A phenylalanine near the N-terminus was the most distinctive residue of this site, an aromatic ring on a short helix that also carried two acidic side chains. A second helix and a stretch of strands and loops completed the surface. The target was a RING-type domain-containing protein from Zophobas morio, and the binder was a helical miniprotein of 89 residues.

The target sequence: MANLEAVFAEDMQCPVCLDILRPPVRLCQNGHATCDDCHNKIDRTWHTTRCPLCRGDFRPDPCPVKEQLYYSMKVSCKFDGCKVKGYGREVVRHERRCILREVRCSKCVWEGPHVWLPSHHFTNHVRMKK

The starting binder: GVTPKELLERALDVTEKIAEIRMRGLGPGEREREVAPYRREAEELRREARRIGAPLLKIFLKNLAELSEIESWTEYNLRYLERIRRRLA

Structure prediction before any mutation:
């Protein structure tokens, strides 16, 4: 049983960021997986949609099998400071409502945890306004 | 009965056989005939994983089956299979 968990963890590691492959999982034509965040970062930084391992094209749709593996594994919430853990299907649902999720202020370029947005808004867009 | 480890070992063997066939450079018809019995074996292993109550293993065996359908195997894919076998040992 312990050896199988190590096998599953190895299979679900993103080769770019070395973190768990969080849905949506991108798959190249040669079977190399990356997480969506790394895929998008490569596109923005290097202006390419090519796989970093083989330079092959990515498939147009996320990989359902890798996502099914994630949903059935025990994982942690992706947001810094959050202690929520559980099966991936439950953690993904929590992440949509996590008070520590990254949000953007509607009035400026500030980004930060949702829980601090009211304080940021008061300090920078109410108290400081003249 | 059959253990989850034994099922995975057999599935790795099947995946390696399919990879070997795809690397021979056969024509499409001959390749599919050579692959067919191993594809059927992989399907049976997935059914057995369900039967013994190992659903995460069944999903992983499906992942191996999808990998086995890639026509252009790379050194990374071959090393991936080696790493999986090593961790299983």

Nothing was tested at the bench; every structure and every effect on binding was a model's prediction.

At the start, the binder's third helix lay against the target's Phe8, Val65 and Leu69, while its fourth reached Val7, Glu10, Asp11 and Asn30. Each new design was built from the best so far, the working design, and compared with it.

## Design 1

With L8M/R87K in place, predicted binding stayed about level. On the binder, Met8 kept leucine's contact with the target's Leu4 and added Val7. Lys87, in the fourth helix, gave up arginine's salt bridge to the target's Glu10 and rested against Ala6. Gains may have offset losses, and neither mutation was kept.

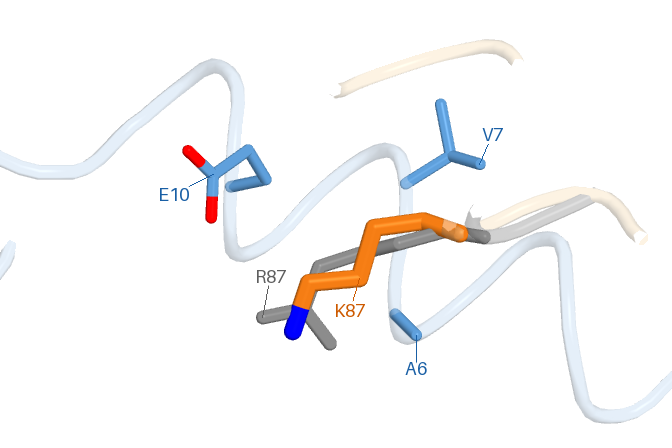
R87K beside the target's Ala6, Val7 and Glu10, with the old side chain gray, the new one orange and target residues blue. Dashes in these pictures mark polar contacts in a single prediction; the discussion ignores those that don't recur across predictions.

## Design 2

Once L56E/R87A was made, the binder was expected to grip more loosely, and it had no reliable placement. Its Leu56, in the third helix, had sat against the target's Phe8, Ser72 and Met73, a largely greasy patch ill suited to a carboxylate. Alanine could not replace Arg87's salt bridge either, so both mutations were suspect.

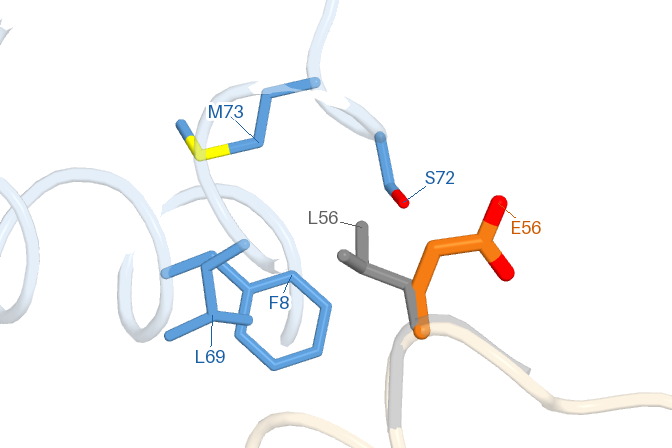
L56E laid onto the earlier design's pose, near the target's Phe8, Leu69, Ser72 and Met73.

## Design 3

The modeled complex suggested that F60P/Y76K loosened binding. No convincing arrangement emerged. The binder's Phe60 had covered the target's Val7, Phe8 and Asp11, and its Tyr76 had touched His32 and Leu53. Two aromatic rings disappeared together, and proline may also have distorted the third helix.

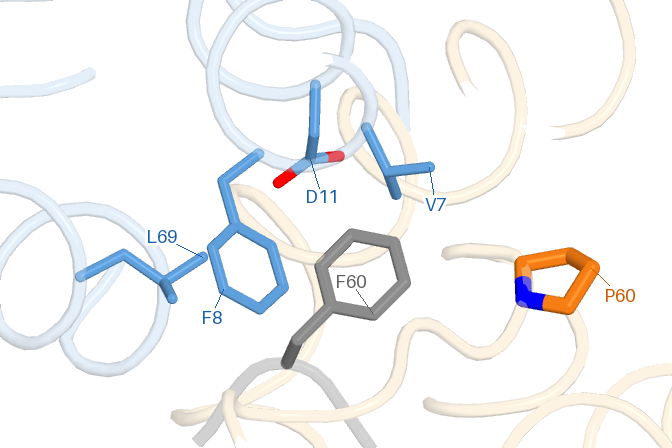
F60P laid onto the earlier design's pose, near the target's Val7, Phe8, Asp11 and Leu69.

## Design 4

With N63Y/W73N in place, predicted binding rose. In the binder's third helix, Asn63 had hydrogen-bonded to the target's Asp11; the longer tyrosine bonded to the backbone of Gly31 instead, still touching Lys66. In the following loop, Asn73 met the target's Asn30, whereas tryptophan had found no steady partner. Either gain could have outweighed the contacts lost elsewhere. This became the working design.

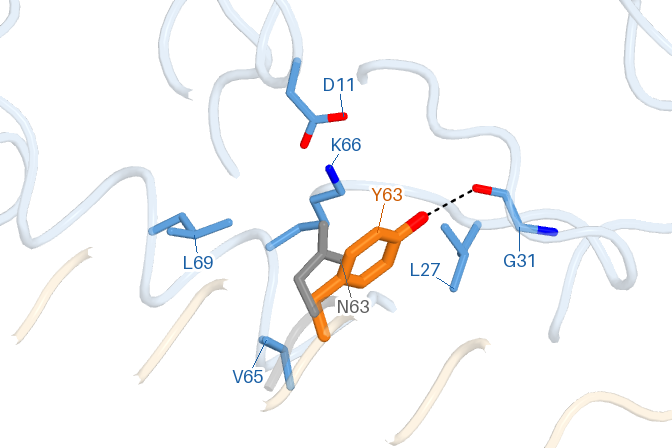
N63Y among the target's Asp11, Leu27, Gly31, Val65, Lys66 and Leu69.

## Design 5

Once K5A/I59L was made, the computed grip was looser than the working design's. The binder's Ala5 only grazed the target's Ala2 and Leu4, and lysine had held nothing steadily. Leu59 touched the target's Gln68 and Leu69, as isoleucine had. Contacts with the target's Met1, Val65 and Asp11 slipped elsewhere, perhaps because the binder sat a little differently.

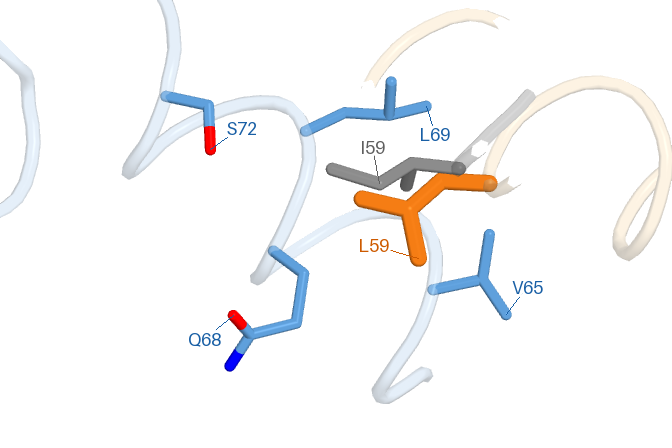
I59L beside the target's Val65, Gln68, Leu69 and Ser72.

## Design 6

Modeling suggested that I59M/Y76M loosened binding greatly, leaving the binder's position uncertain. Its Ile59 had rested on the target's Gln68 and Leu69, and its Tyr76, by now, on His32 and Cys54. Flexible methionines preserved hydrophobic character, but perhaps not the shapes these surfaces needed.

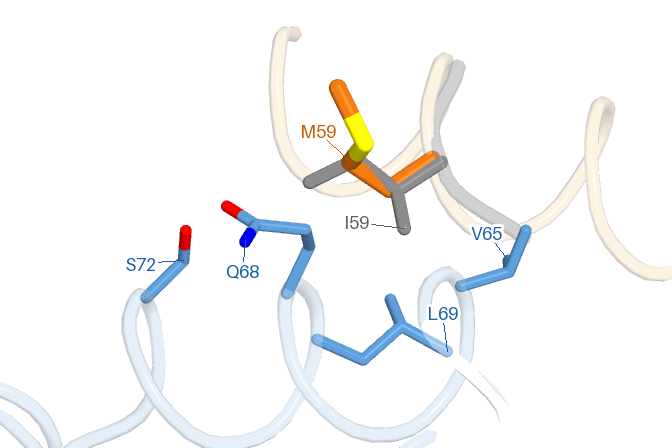
I59M beside the target's Val65, Gln68, Leu69 and Ser72.

## Design 7

With L56E/S72A in place, predicted binding fell sharply, and no dependable complex formed. Glutamate again replaced the leucine facing the target's Phe8 and Met73. The binder's loop residue Ser72 also lost its hydroxyl, having hydrogen-bonded to the target's Asn30 and the backbone of Gln29. The two costs could not be separated.

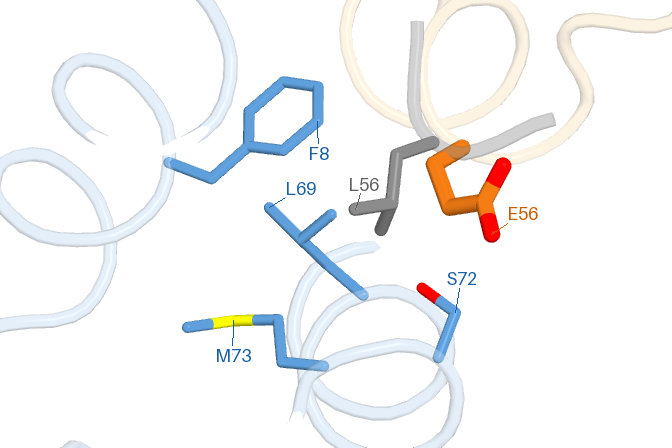
L56E beside the target's Phe8, Leu69, Ser72 and Met73.

## Design 8

Once F60N/S72A was made, the binder was expected to hold far more loosely. Its placement was again unresolved. Small, polar asparagine probably could not cover the target's Phe8, Asp11 and Leu69 as Phe60 had, although the accompanying loss of the binder's Ser72 hydroxyl may have contributed.

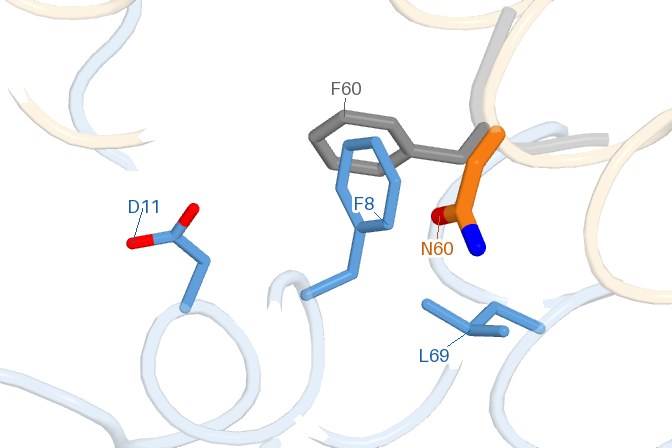
F60N beside the target's Phe8, Asp11 and Leu69.

## Design 9

The modeled complex suggested that N73D loosened binding. The binder's Asp73 still touched the target's Asn30, while a distant contact between binder Leu8 and target Leu4 disappeared. Aspartate has nearly asparagine's shape, so its charge, or the loss of a hydrogen-bond donor, was a plausible cause.

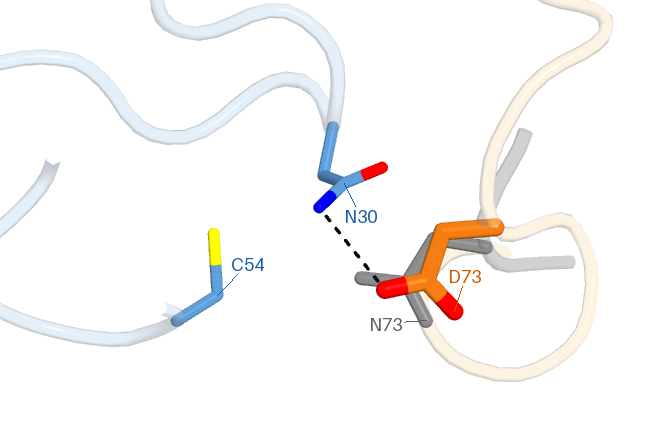
N73D near the target's Asn30 and Cys54.

## Design 10

With L56Y/E66Q in place, computed binding fell. The binder's Tyr56 kept leucine's partners and added the target's Leu69, and Gln66, further along the third helix, touched Val65 as glutamate had. Only the peripheral contact between binder Pro4 and target Met1 was lost. The contacts hardly explained the decline; touching more did not guarantee a better fit.

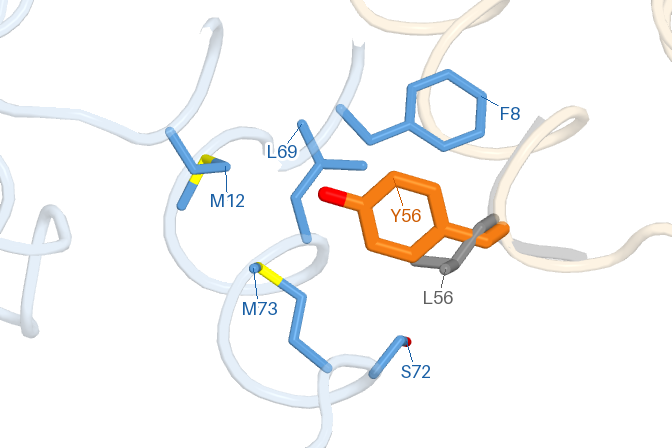
L56Y among the target's Phe8, Met12, Leu69, Ser72 and Met73.

## Design 11

Once L57V/R87I was made, the predicted grip weakened. The binder's Leu57, in the third helix, had leaned on the target's Phe8, which the shorter valine only brushed. Ile87 lay against the target's Ala6, Val7 and Glu10 but could form no salt bridge. Since lysine had lost that bridge without a net penalty in the first design, its absence was not necessarily the explanation.

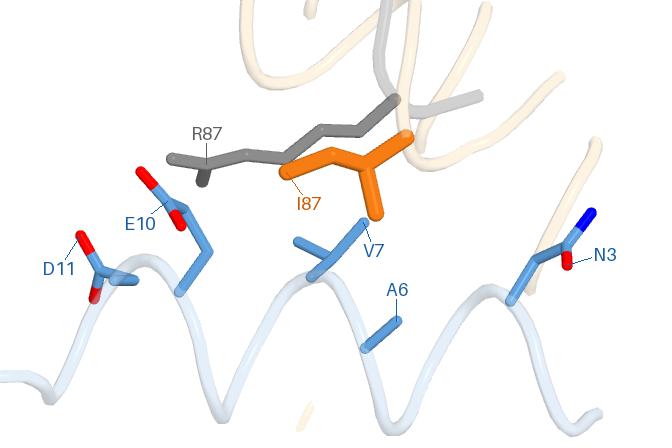
R87I beside the target's Asn3, Ala6, Val7, Glu10 and Asp11.

## Design 12

The model suggested that N73R loosened the binder's hold. Arginine met the target's Asn30 just as asparagine had, so the contacts gave no reason. With both charges now disfavored, this loop position seemed to prefer a compact, neutral amide.

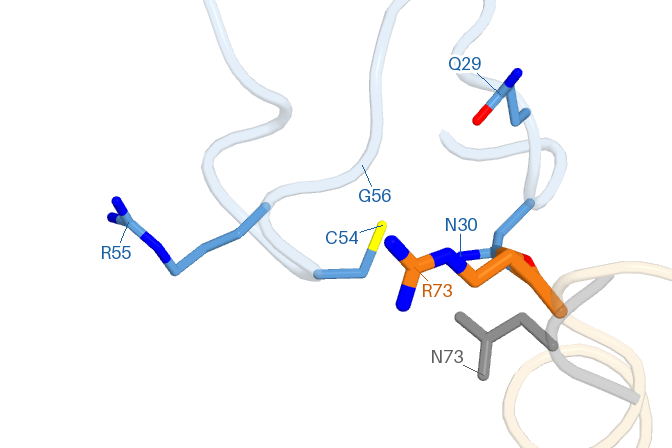
N73R near the target's Gln29, Asn30, Cys54, Arg55 and Gly56.

## Design 13

With L56F/L57E in place, predicted binding dropped steeply, and the binder found no trustworthy position. Both leucines had touched the target's Phe8. A bulkier ring may have crowded that patch, while glutamate brought a charge to its edge.

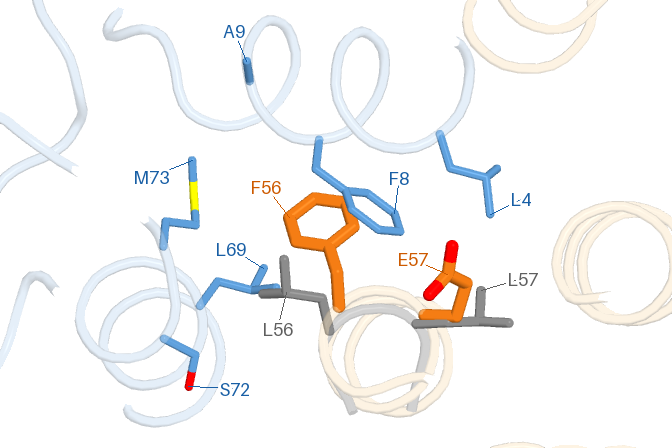
L56F/L57E laid onto the earlier design's pose, near the target's Leu4, Phe8, Ala9, Leu69, Ser72 and Met73.

## Design 14

Once S72K/T74P was made, the binder was expected to grip more tightly. Its Lys72 gave up serine's hydrogen bonds and only skimmed the target's Gln29 and Asn30. Neither Thr74 nor Pro74 had a steady target contact, so contacts did not explain the gain. Proline, at the start of the fourth helix, may have steadied the turn. Serine's bonds were evidently dispensable here, and both mutations joined the working design.

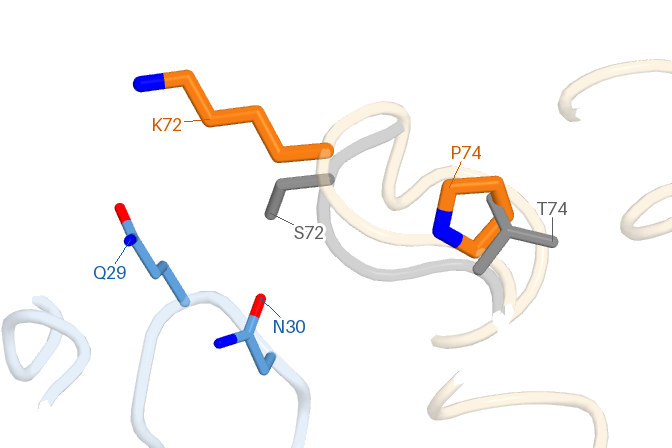
S72K/T74P near the target's Gln29 and Asn30.

## Design 15

The modeled complex suggested that E66Y tightened binding. The binder's Glu66 had touched only the target's Val65; tyrosine also reached Leu27 and Cys63, probably giving this nonpolar patch a better cover. Nearby, the binder's Lys62 gained a hydrogen bond to the target's Gln68, and its Tyr63 traded the Gly31 bond for contact with Cys63. This single mutation was carried forward.

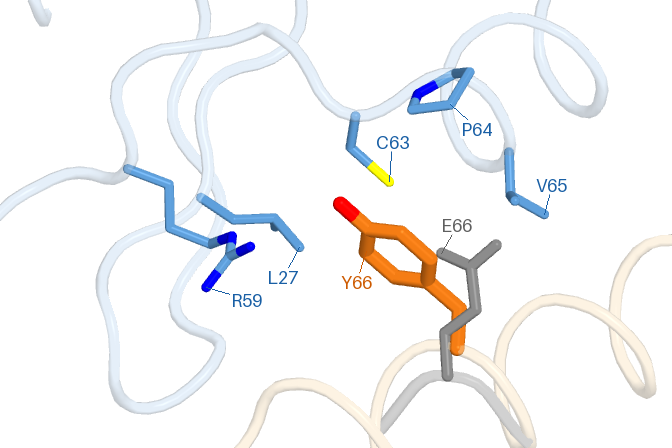
E66Y among the target's Leu27, Arg59, Cys63, Pro64 and Val65.

## Design 16

With F60S/L88V in place, predicted binding fell a long way, and the complex was poorly defined. The binder's Phe60 had rested on the target's Phe8 and Leu69, whereas Leu88, ending the fourth helix, had only grazed Leu4 and Val7. Losing the ring was the likelier cause, though it was not tested alone.

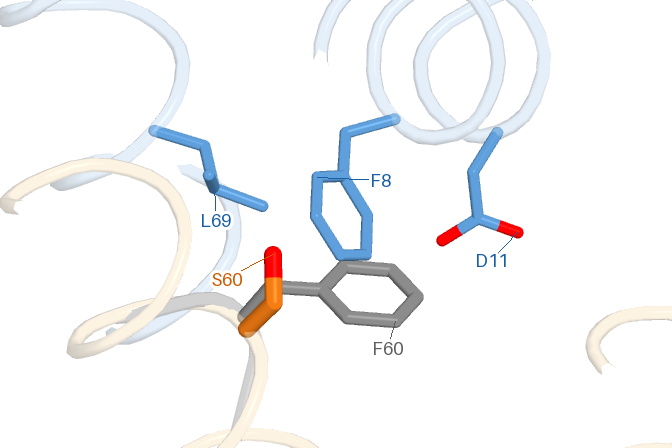
F60S beside the target's Phe8, Asp11 and Leu69.

## What the target wanted

The best overall was design 15, carrying N63Y/E66Y/S72K/W73N/T74P. It was predicted to bind far better than the starting binder, with a confidently modeled interface.

Its sequence: GVTPKELLERALDVTEKIAEIRMRGLGPGEREREVAPYRREAEELRREARRIGAPLLKIFLKYLAYLSEIEKNPEYNLRYLERIRRRLA

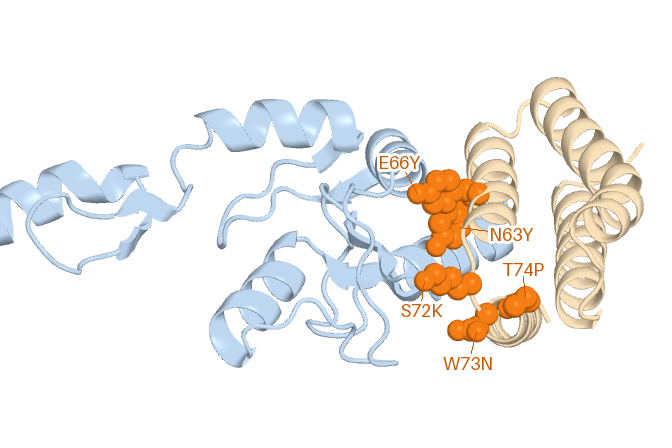
The whole final complex, with the target pale blue, the binder pale orange and the side chains that differ from the start as orange spheres.

The predictions favored a hydrophobic core of binder Leu56, Leu57, Ile59 and Phe60 over the target's Phe8, Leu69 and Met73. Beside it, they favored tyrosines at binder positions 63 and 66, spanning the target's Leu27, Cys63, Val65 and Lys66, with the clearest evidence at 66.

At the target's Gln29 and Asn30, they favored a loop of Lys72, Asn73 and Pro74, whose lysine and asparagine made hydrogen bonds in the final model. The fourth helix kept Tyr76 against the target's His32 and Cys54, Tyr80 bonded to Asp11, and Arg87 paired with Glu10 and Asp11, although lysine at 87 had seemed tolerable.

The predictions argued against aspartate or arginine at binder position 73, and against charging, shrinking or reshaping the core. Every core substitution came with a second mutation, but all those designs were predicted to bind less well, even when the replacement was another hydrophobic side chain.